Q: The site includes the tryptophan that gives the WXG100 family the W in its name. Which proteins meet there, and how are they judged?

A: The target is a WXG100 family type VII secretion target from an Actinomycetales bacterium, and the design is an 88-residue minibinder. Every structure and binding effect here is computed, and none is measured.

Q: Take this as the target: MAGWVGMNLMQCRGSSEKLGAQIKSLQGILNNLDTEVTTIDKSWNGDDSVLFVNNWRNKDRAEVQDAIRFLTDMKTKLDAEIAEQARASR

And this as the starting binder: DDEEEFKKIIEILIKRGDDFDSDIKELVALAKGSRSGGGDDEVRLKADKIKKAKKAHKNFRKVIKELIETLKELQEIFIILKKIRDKK

A model of the two together, with the target as the first chain:
């Protein structure tokens, strides 16, 4: 019991760390895309660039930001359950 | 529940990546169409910005693939944690 639970908790912590790294990577990619879209906005001044910029800012960026918030909350819940199981196993 | 919500988020991110890729292709095509009107320096500057955006998007897709693998691990982990909690 204790050995099996301990091994599973280490696996859970490893997965939480991977999720955290992926969240950070996604945040960085979001920032990079936002920077490049803003540069296009300032450089192009065309009707097609306005549509592209607005679609990014009003739809795609917002949905990715919402996904990041959800994933962050999920990691917090996972970490809390891991901590609860570690305490209960003592 | 949270596992199903996690899968929905991954699907949304994949769809956003696909839509962004399509939008970039359209923007690149429009930039090429205005090449003779804008001069070589302006076209090259626009192409450089689009190239940077495409690189960032490629990294975005790589992260989505890694999240899918993490989801599979989390699915198994949530099942195990639920069984442990239910025995108490």
């Amino acid at each position: 019991m204790a050995g099996w639970v301990g091994m599973n908790l280490m696996q859970c912590r490893g997965s939480s760390e991977k999720l955290g790294a992926q969240i950070k990577s996604l945040q960085g990619i979001l920032n990079n895309l936002d920077t490049e879209v803003t540069t296009i906005d300032k450089s192009w001044n065309g009707d097609d660039s306005v549509l592209f910029v607005n679609n990014w800012r009003n739809k795609d960026r917002a949905e990715v930001q919402d996904a990041i918030r959800f994933l962050t909350d999920m990691k917090t819940k996972l970490d809390a359950e891991i901590a609860e199981q570690a305490r209960a196993s003592r | 529940d949270d596992e199903e919500e996690f899968k929905k988020i991954i699907e949304i991110l994949i769809k956003r990546g696909d839509d962004f890729d399509s939008d970039i292709k359209e923007l690149v095509a429009l930039a090429k169409g205005s090449r003779s009107g804008g001069g070589d320096d302006e076209v090259r500057l626009k192409a450089d910005k689009i190239k940077k955006a495409k690189k960032a998007h490629k990294n975005f897709r790589k992260v989505i693939k890694e999240l899918i693998e993490t989801l599979k691990e989390l699915q198994e982990i949530f099942i195990i944690l639920k069984k442990i909690r239910d025995k108490k």

How do they fit together?

A: Two binder helices lie along the helical target. The first reaches from the target's Met74 to that tryptophan, Trp44, and the second runs back toward its Trp4. Each trial swaps binder residues in the template, meaning the best design so far.

Q: What does D2T/I84L do?

A: It is predicted to bind better and becomes the template. Thr2, at the start of the first helix, gives up aspartate's salt bridge to target Lys77. Leu84, late in the second, keeps target Trp4 and Gln85 and adds Val5. Leucine may fit that greasy patch better, but neither swap is tested alone.

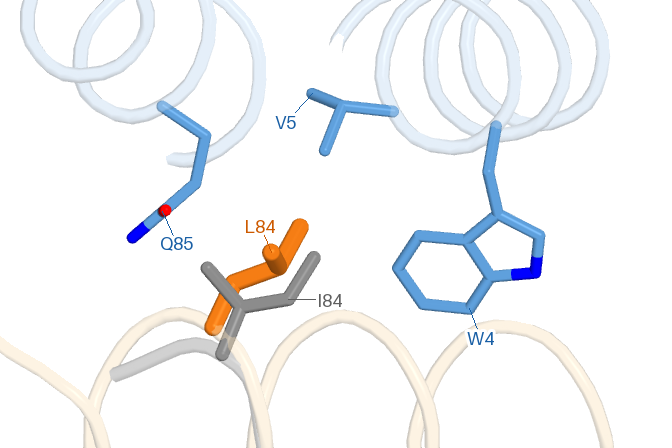
I84L beside target Trp4, Val5 and Gln85, with the old side chain gray, the new one orange and target residues blue. Each close-up shows one of several predicted models, with close polar atoms joined by dashes; the description keeps to bonds found in a majority of the models.

Q: And D19T, in the first helix?

A: The modelled interface deteriorates sharply. Asp19 sits near the like charge of target Asp60, while threonine has no lasting contact. Removing a repulsion would normally help, so the contacts don't explain this.

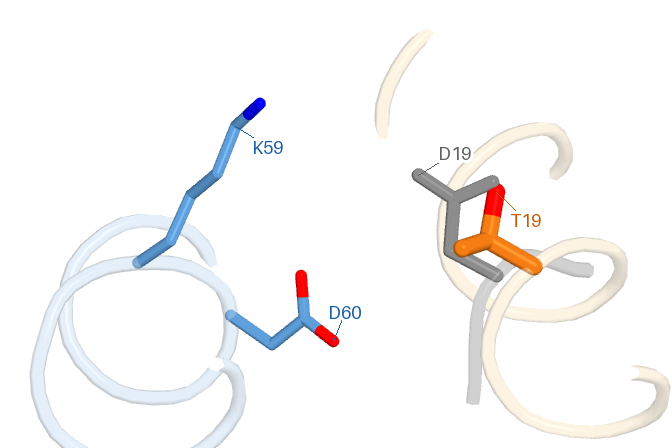
D19T with target Lys59 and Asp60.

Q: R85N, near the end of the second helix?

A: It scores about level, and the template stays. Arginine's salt bridge to target Glu81 gives way to a glancing touch on Gln85, suggesting that the bridge is dispensable here.

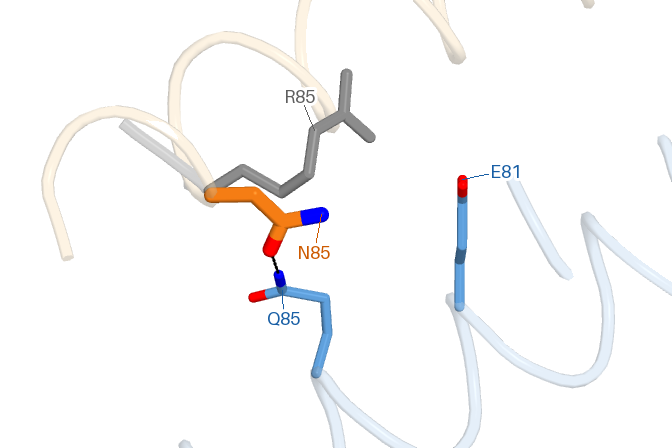
R85N with target Glu81 and Gln85.

Q: What about K52R, earlier in that helix?

A: This is expected to enhance affinity greatly and is carried forward. Lysine lies against target Glu36, whereas arginine rests on Thr39. The binder shifts, bringing its Lys49 onto target Trp44, Lys55 onto Glu36 and Ile12 onto Glu63. Arginine's longer reach and flat tip may favor this new seating.

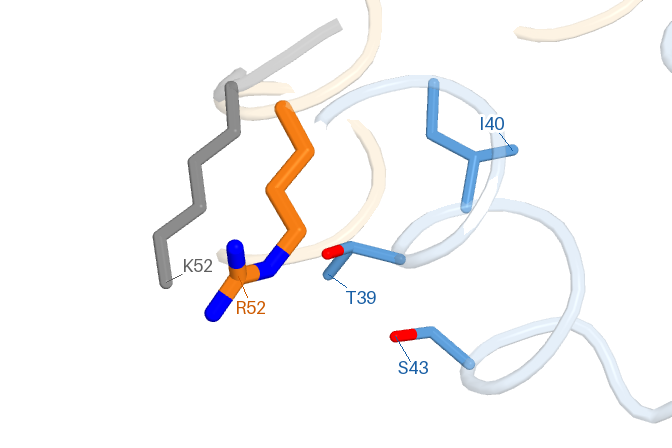
K52R with target Thr39, Ile40 and Ser43, the old binder laid onto the new pose.

Q: How does K46M/F78M fare?

A: It scores far below the template. Both swaps are in the second helix. Met46 reaches target Ile40, Ser43 and Trp44, where lysine has no regular partner, but Met78 keeps only Leu78 of the ring's partners, dropping Met74 and Lys77. The binder moves, and either swap could be responsible.

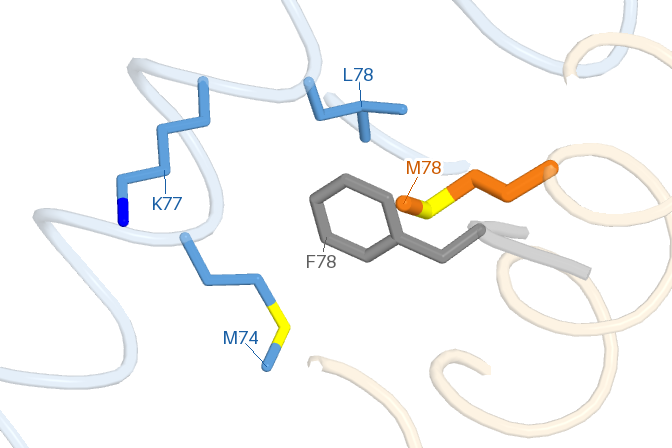
F78M with target Met74, Lys77 and Leu78.

Q: F60A, midway along the second helix?

A: It is predicted to bind far worse, with no reliable placement on the target. Phe60 fills the space among target Leu33, Trp56, Asp60 and Val64, and a methyl group probably leaves that space hollow.

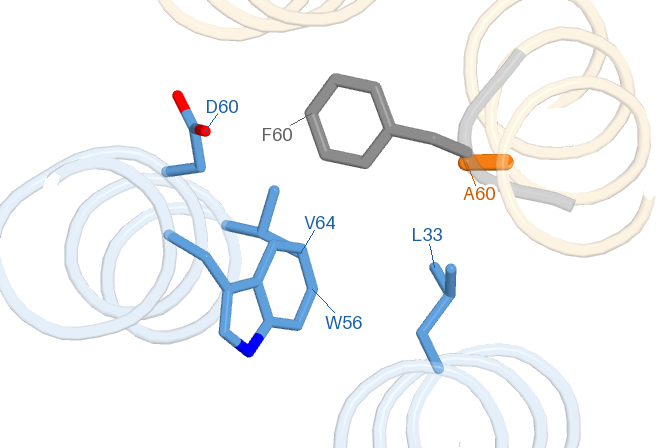
F60A with target Leu33, Trp56, Asp60 and Val64, the variant laid onto the earlier pose.

Q: And F60A/K82R?

A: The pair also scores far lower and finds no dependable pose. Lys82, farther along the same helix, has no stable target contact, and arginine there doesn't make up for the missing ring.

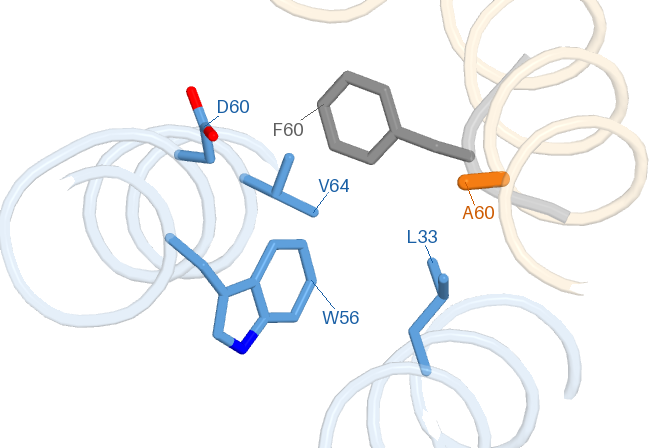
F60A from the double swap, laid onto the earlier pose with target Leu33, Trp56, Asp60 and Val64.

Q: What happens with L84Y/R85N?

A: These neighboring swaps are expected to hurt badly. Leu84 nestles against target Trp4, Val5, Asn8 and Leu9, but tyrosine rests only on Gln85. Asn85 trades the salt bridge for hydrogen bonds to target Glu81 and Gln85, and the pose shifts. R85N is neutral on the earlier template, so the bulky tyrosine is the likelier cause, though it isn't isolated.

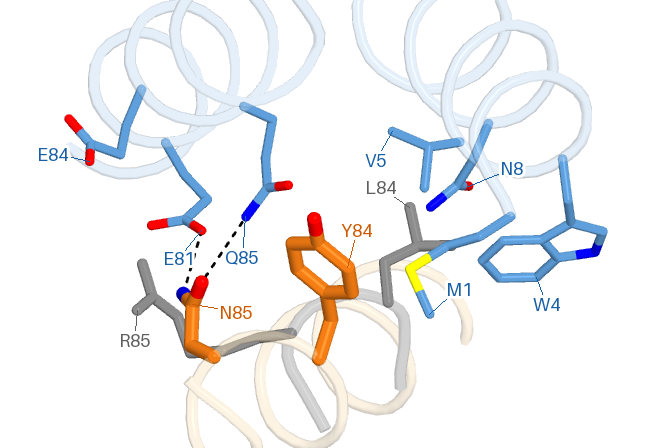
L84Y/R85N with target Trp4, Val5, Asn8, Glu81 and Gln85.

Q: H57F, in the second helix?

A: The modelled interface deteriorates greatly. His57 has no consistent partner, and phenylalanine only grazes target Leu33. The binder shifts, its Phe6 leaving target Phe70 and its Ile12 leaving Glu63, so the cost may be indirect.

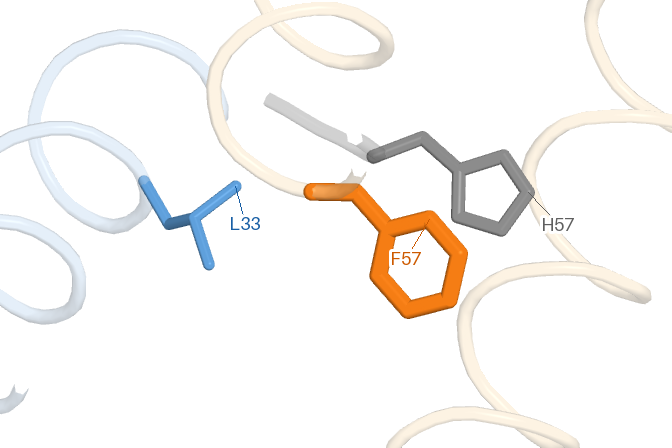
H57F with target Leu33, the old binder laid onto the new pose.

Q: And N59F/L67V, on the same helix?

A: They are expected to reduce affinity substantially. Phe59 keeps target Leu33 but cannot make asparagine's hydrogen bond to Glu36. The shorter Val67 keeps target Leu26 while losing Val64, Ala67 and Leu71. Either loss could matter.

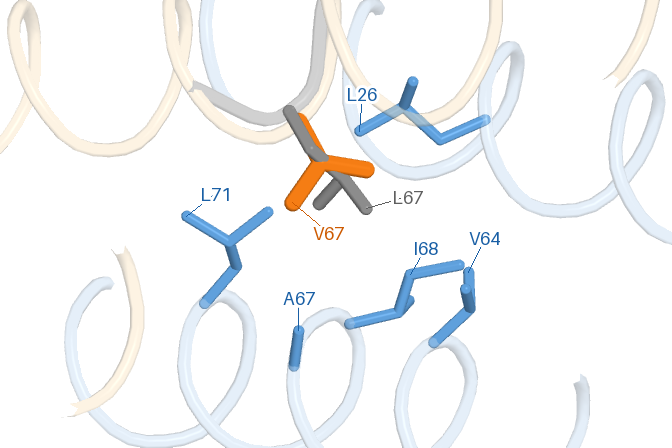
L67V with target Leu26, Val64, Ala67 and Leu71.

Q: K87N, by the binder's tail?

A: Predicted binding is essentially unchanged, and the template stays. Lysine rests on target Trp4 and asparagine drifts free, so that contact seems to count for little.

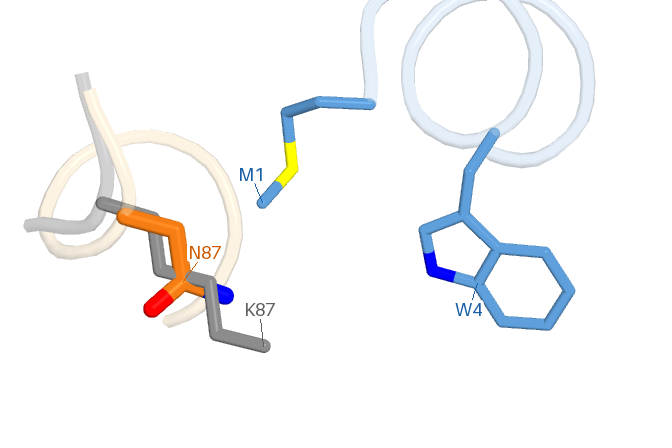
K87N with target Met1 and Trp4.

Q: What about V63F/K87R?

A: This scores far below the template. In mid-helix, Val63 sits on target Ile29 and Leu33, while phenylalanine leaves Leu33 and spreads over Gln22, Ser25, Leu26 and Ile29. Arg87 merely brushes target Trp4 and Val5. Binder Lys49 and Arg52 lose their partners, perhaps because the ring crowds the interface, though it isn't tested alone.

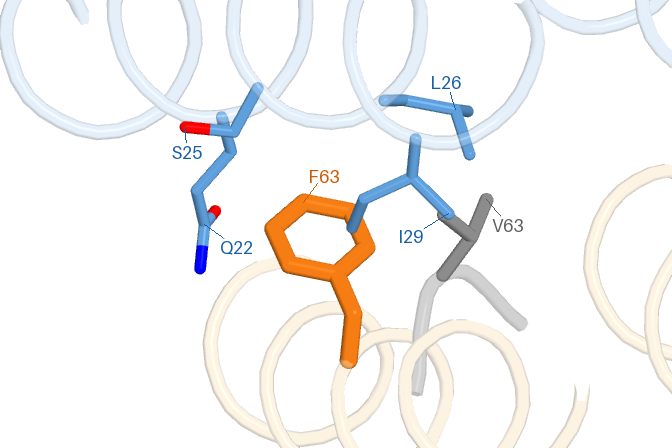
V63F with target Gln22, Ser25, Leu26 and Ile29, the old binder laid onto the new pose.

Q: F6H/L81F, one swap in each helix?

A: It is predicted to bind worse. The more polar His6 keeps target Met74 but loses Phe70. Phe81 holds target Cys12, Glu81 and Ile82 but lacks leucine's contact with Leu78 and its backbone hydrogen bond to Gln85. The pose moves, and the two effects can't be separated.

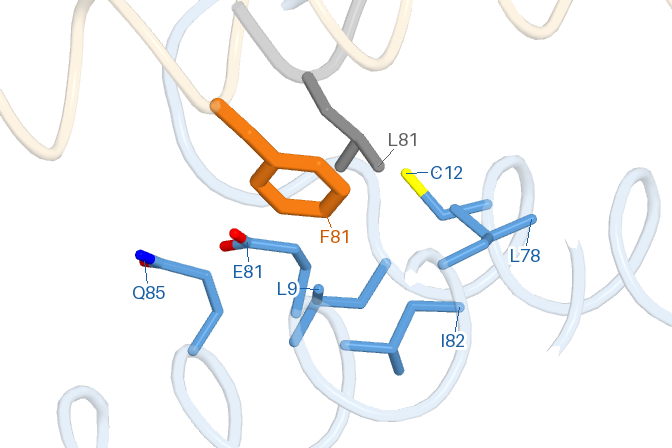
L81F with target Cys12, Leu78, Glu81, Ile82 and Gln85.

Q: And F6M alone?

A: It is expected to hurt severely, and the binder has no convincing position. Phe6 lies against target Phe70 and Met74. Methionine is greasy but flexible and histidine is a smaller, polar ring, so this spot appears to need both rigidity and hydrophobic bulk.

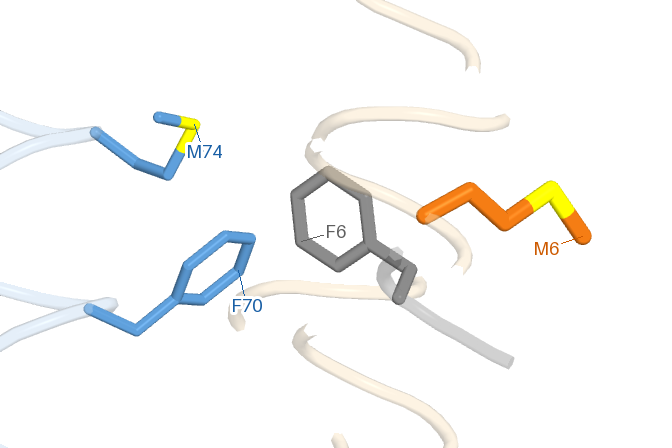
F6M with target Phe70 and Met74, the variant laid onto the earlier pose.

Q: I12A/R16K, in the first helix?

A: The modelled interface deteriorates markedly. Ala12 loses isoleucine's contact with target Glu63, while Lys16 preserves arginine's salt bridges to Asp60 and Glu63. The binder shifts, so retaining the charge doesn't seem enough to hold it in place.

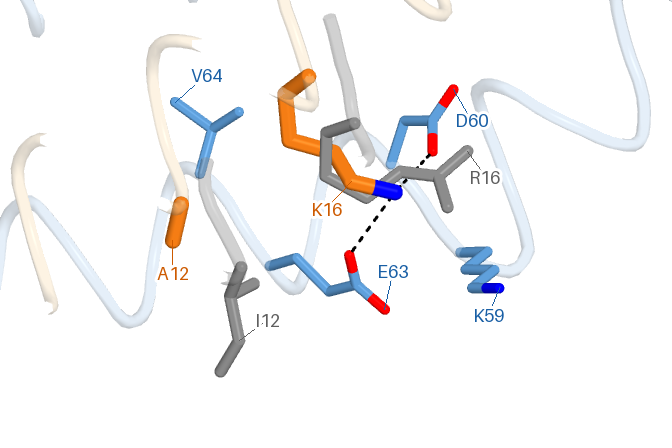
I12A/R16K with target Lys59, Asp60, Glu63 and Val64.

Q: What does K46M do by itself?

A: It scores far lower. Methionine again reaches target Ile40, Ser43 and Trp44, which lysine doesn't hold, but the pose changes and binder Glu5 and Phe6 come off target Phe70. A local gain apparently costs packing at the far end. This swap could account for the K46M/F78M result, leaving F78M unresolved.

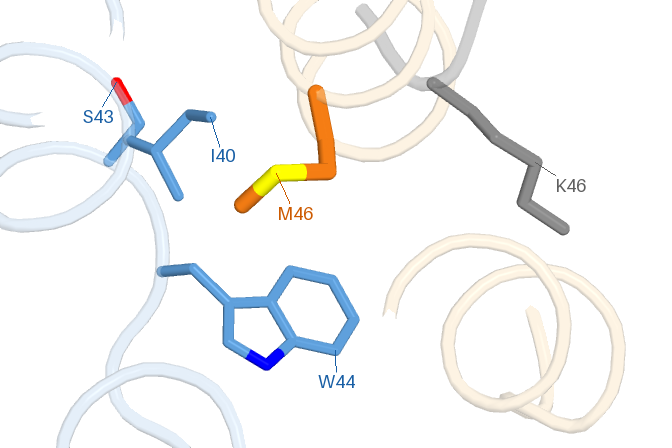
K46M with target Ile40, Ser43 and Trp44, the old binder laid onto the new pose.

Q: K55Y, in the second helix?

A: It is expected to reduce affinity sharply. Lysine lies against target Glu36, but tyrosine finds no lasting partner and the binder shifts. A flexible positive side chain likely suits that acidic spot better than a neutral ring.

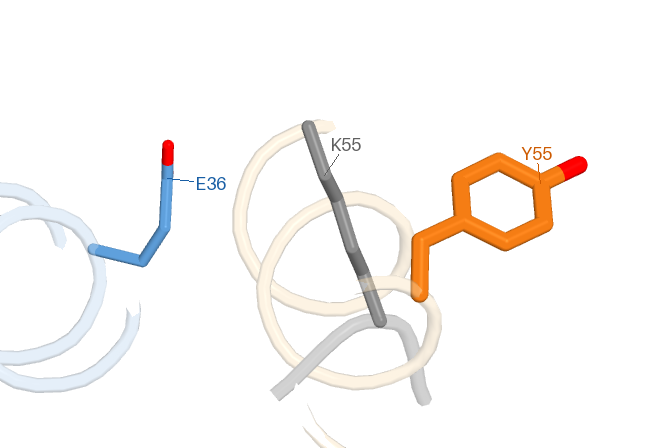
K55Y with target Glu36.

Q: And A56V, next door?

A: The modelled interface improves, and the swap is kept. Alanine only skims target Leu33, Glu36 and Ile40, while valine settles against Glu36. Its two extra methyl groups may fill a small gap, although binder Asn59 loses its hydrogen bond to Glu36.

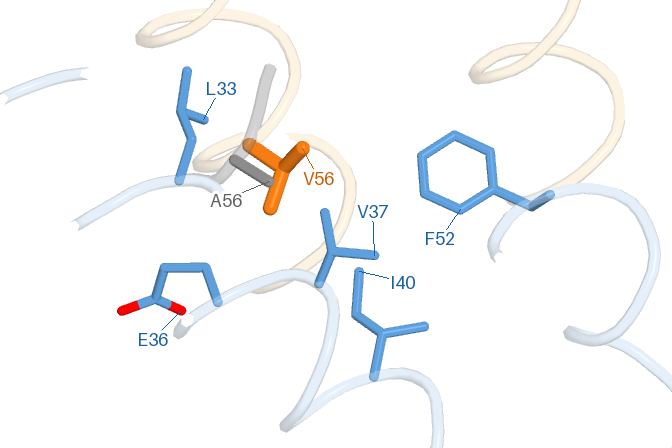
A56V with target Leu33, Glu36, Val37, Ile40 and Phe52.

Q: Which design comes out best overall?

A: The one carrying D2T/K52R/A56V/I84L, which is predicted to bind far better than the start, with a confidently modelled interface.

Its sequence is: DTEEEFKKIIEILIKRGDDFDSDIKELVALAKGSRSGGGDDEVRLKADKIKRAKKVHKNFRKVIKELIETLKELQEIFIILKKLRDKK

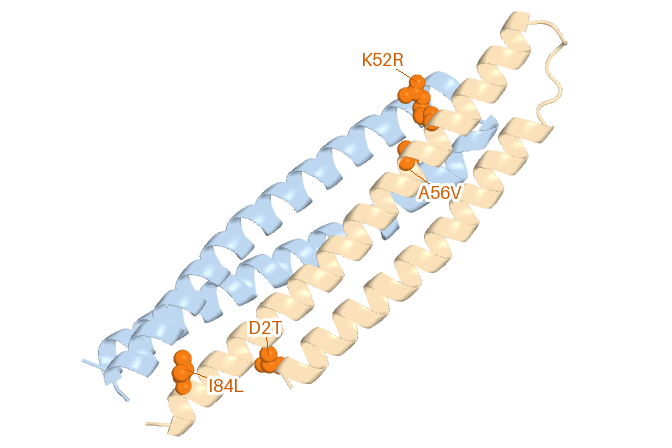
The final complex, target pale blue and binder pale orange, with side chains that differ from the start as orange spheres.

Q: What does this target want from a binder?

A: The predictions favor two aromatic anchors, Phe6 on target Phe70 and Met74, and Phe60 among target Leu33, Trp56 and Val64. Binder Phe20, Ile24 and Leu27 cover target Phe52, with Leu27 also reaching Trp44, though none of the three is varied. Along the second helix, the favored side chains are aliphatic, with valine at 56 and 63 and leucine at 67, 81 and 84. Only position 56 is tested alone among those.

Target acids are best met by positive charges. In the final model, binder Arg52 and Lys55 pair with Glu36, and Arg16 with Asp60 and Glu63. Binder positions 85 and 87 each tolerate asparagine.

The predictions argue against replacing either anchor, adding rings along the second helix, putting methionine at 46, or trading Asp19 for threonine to relieve an apparent repulsion. Extra contacts at one position are worth little if the rest of the binder loses its seating.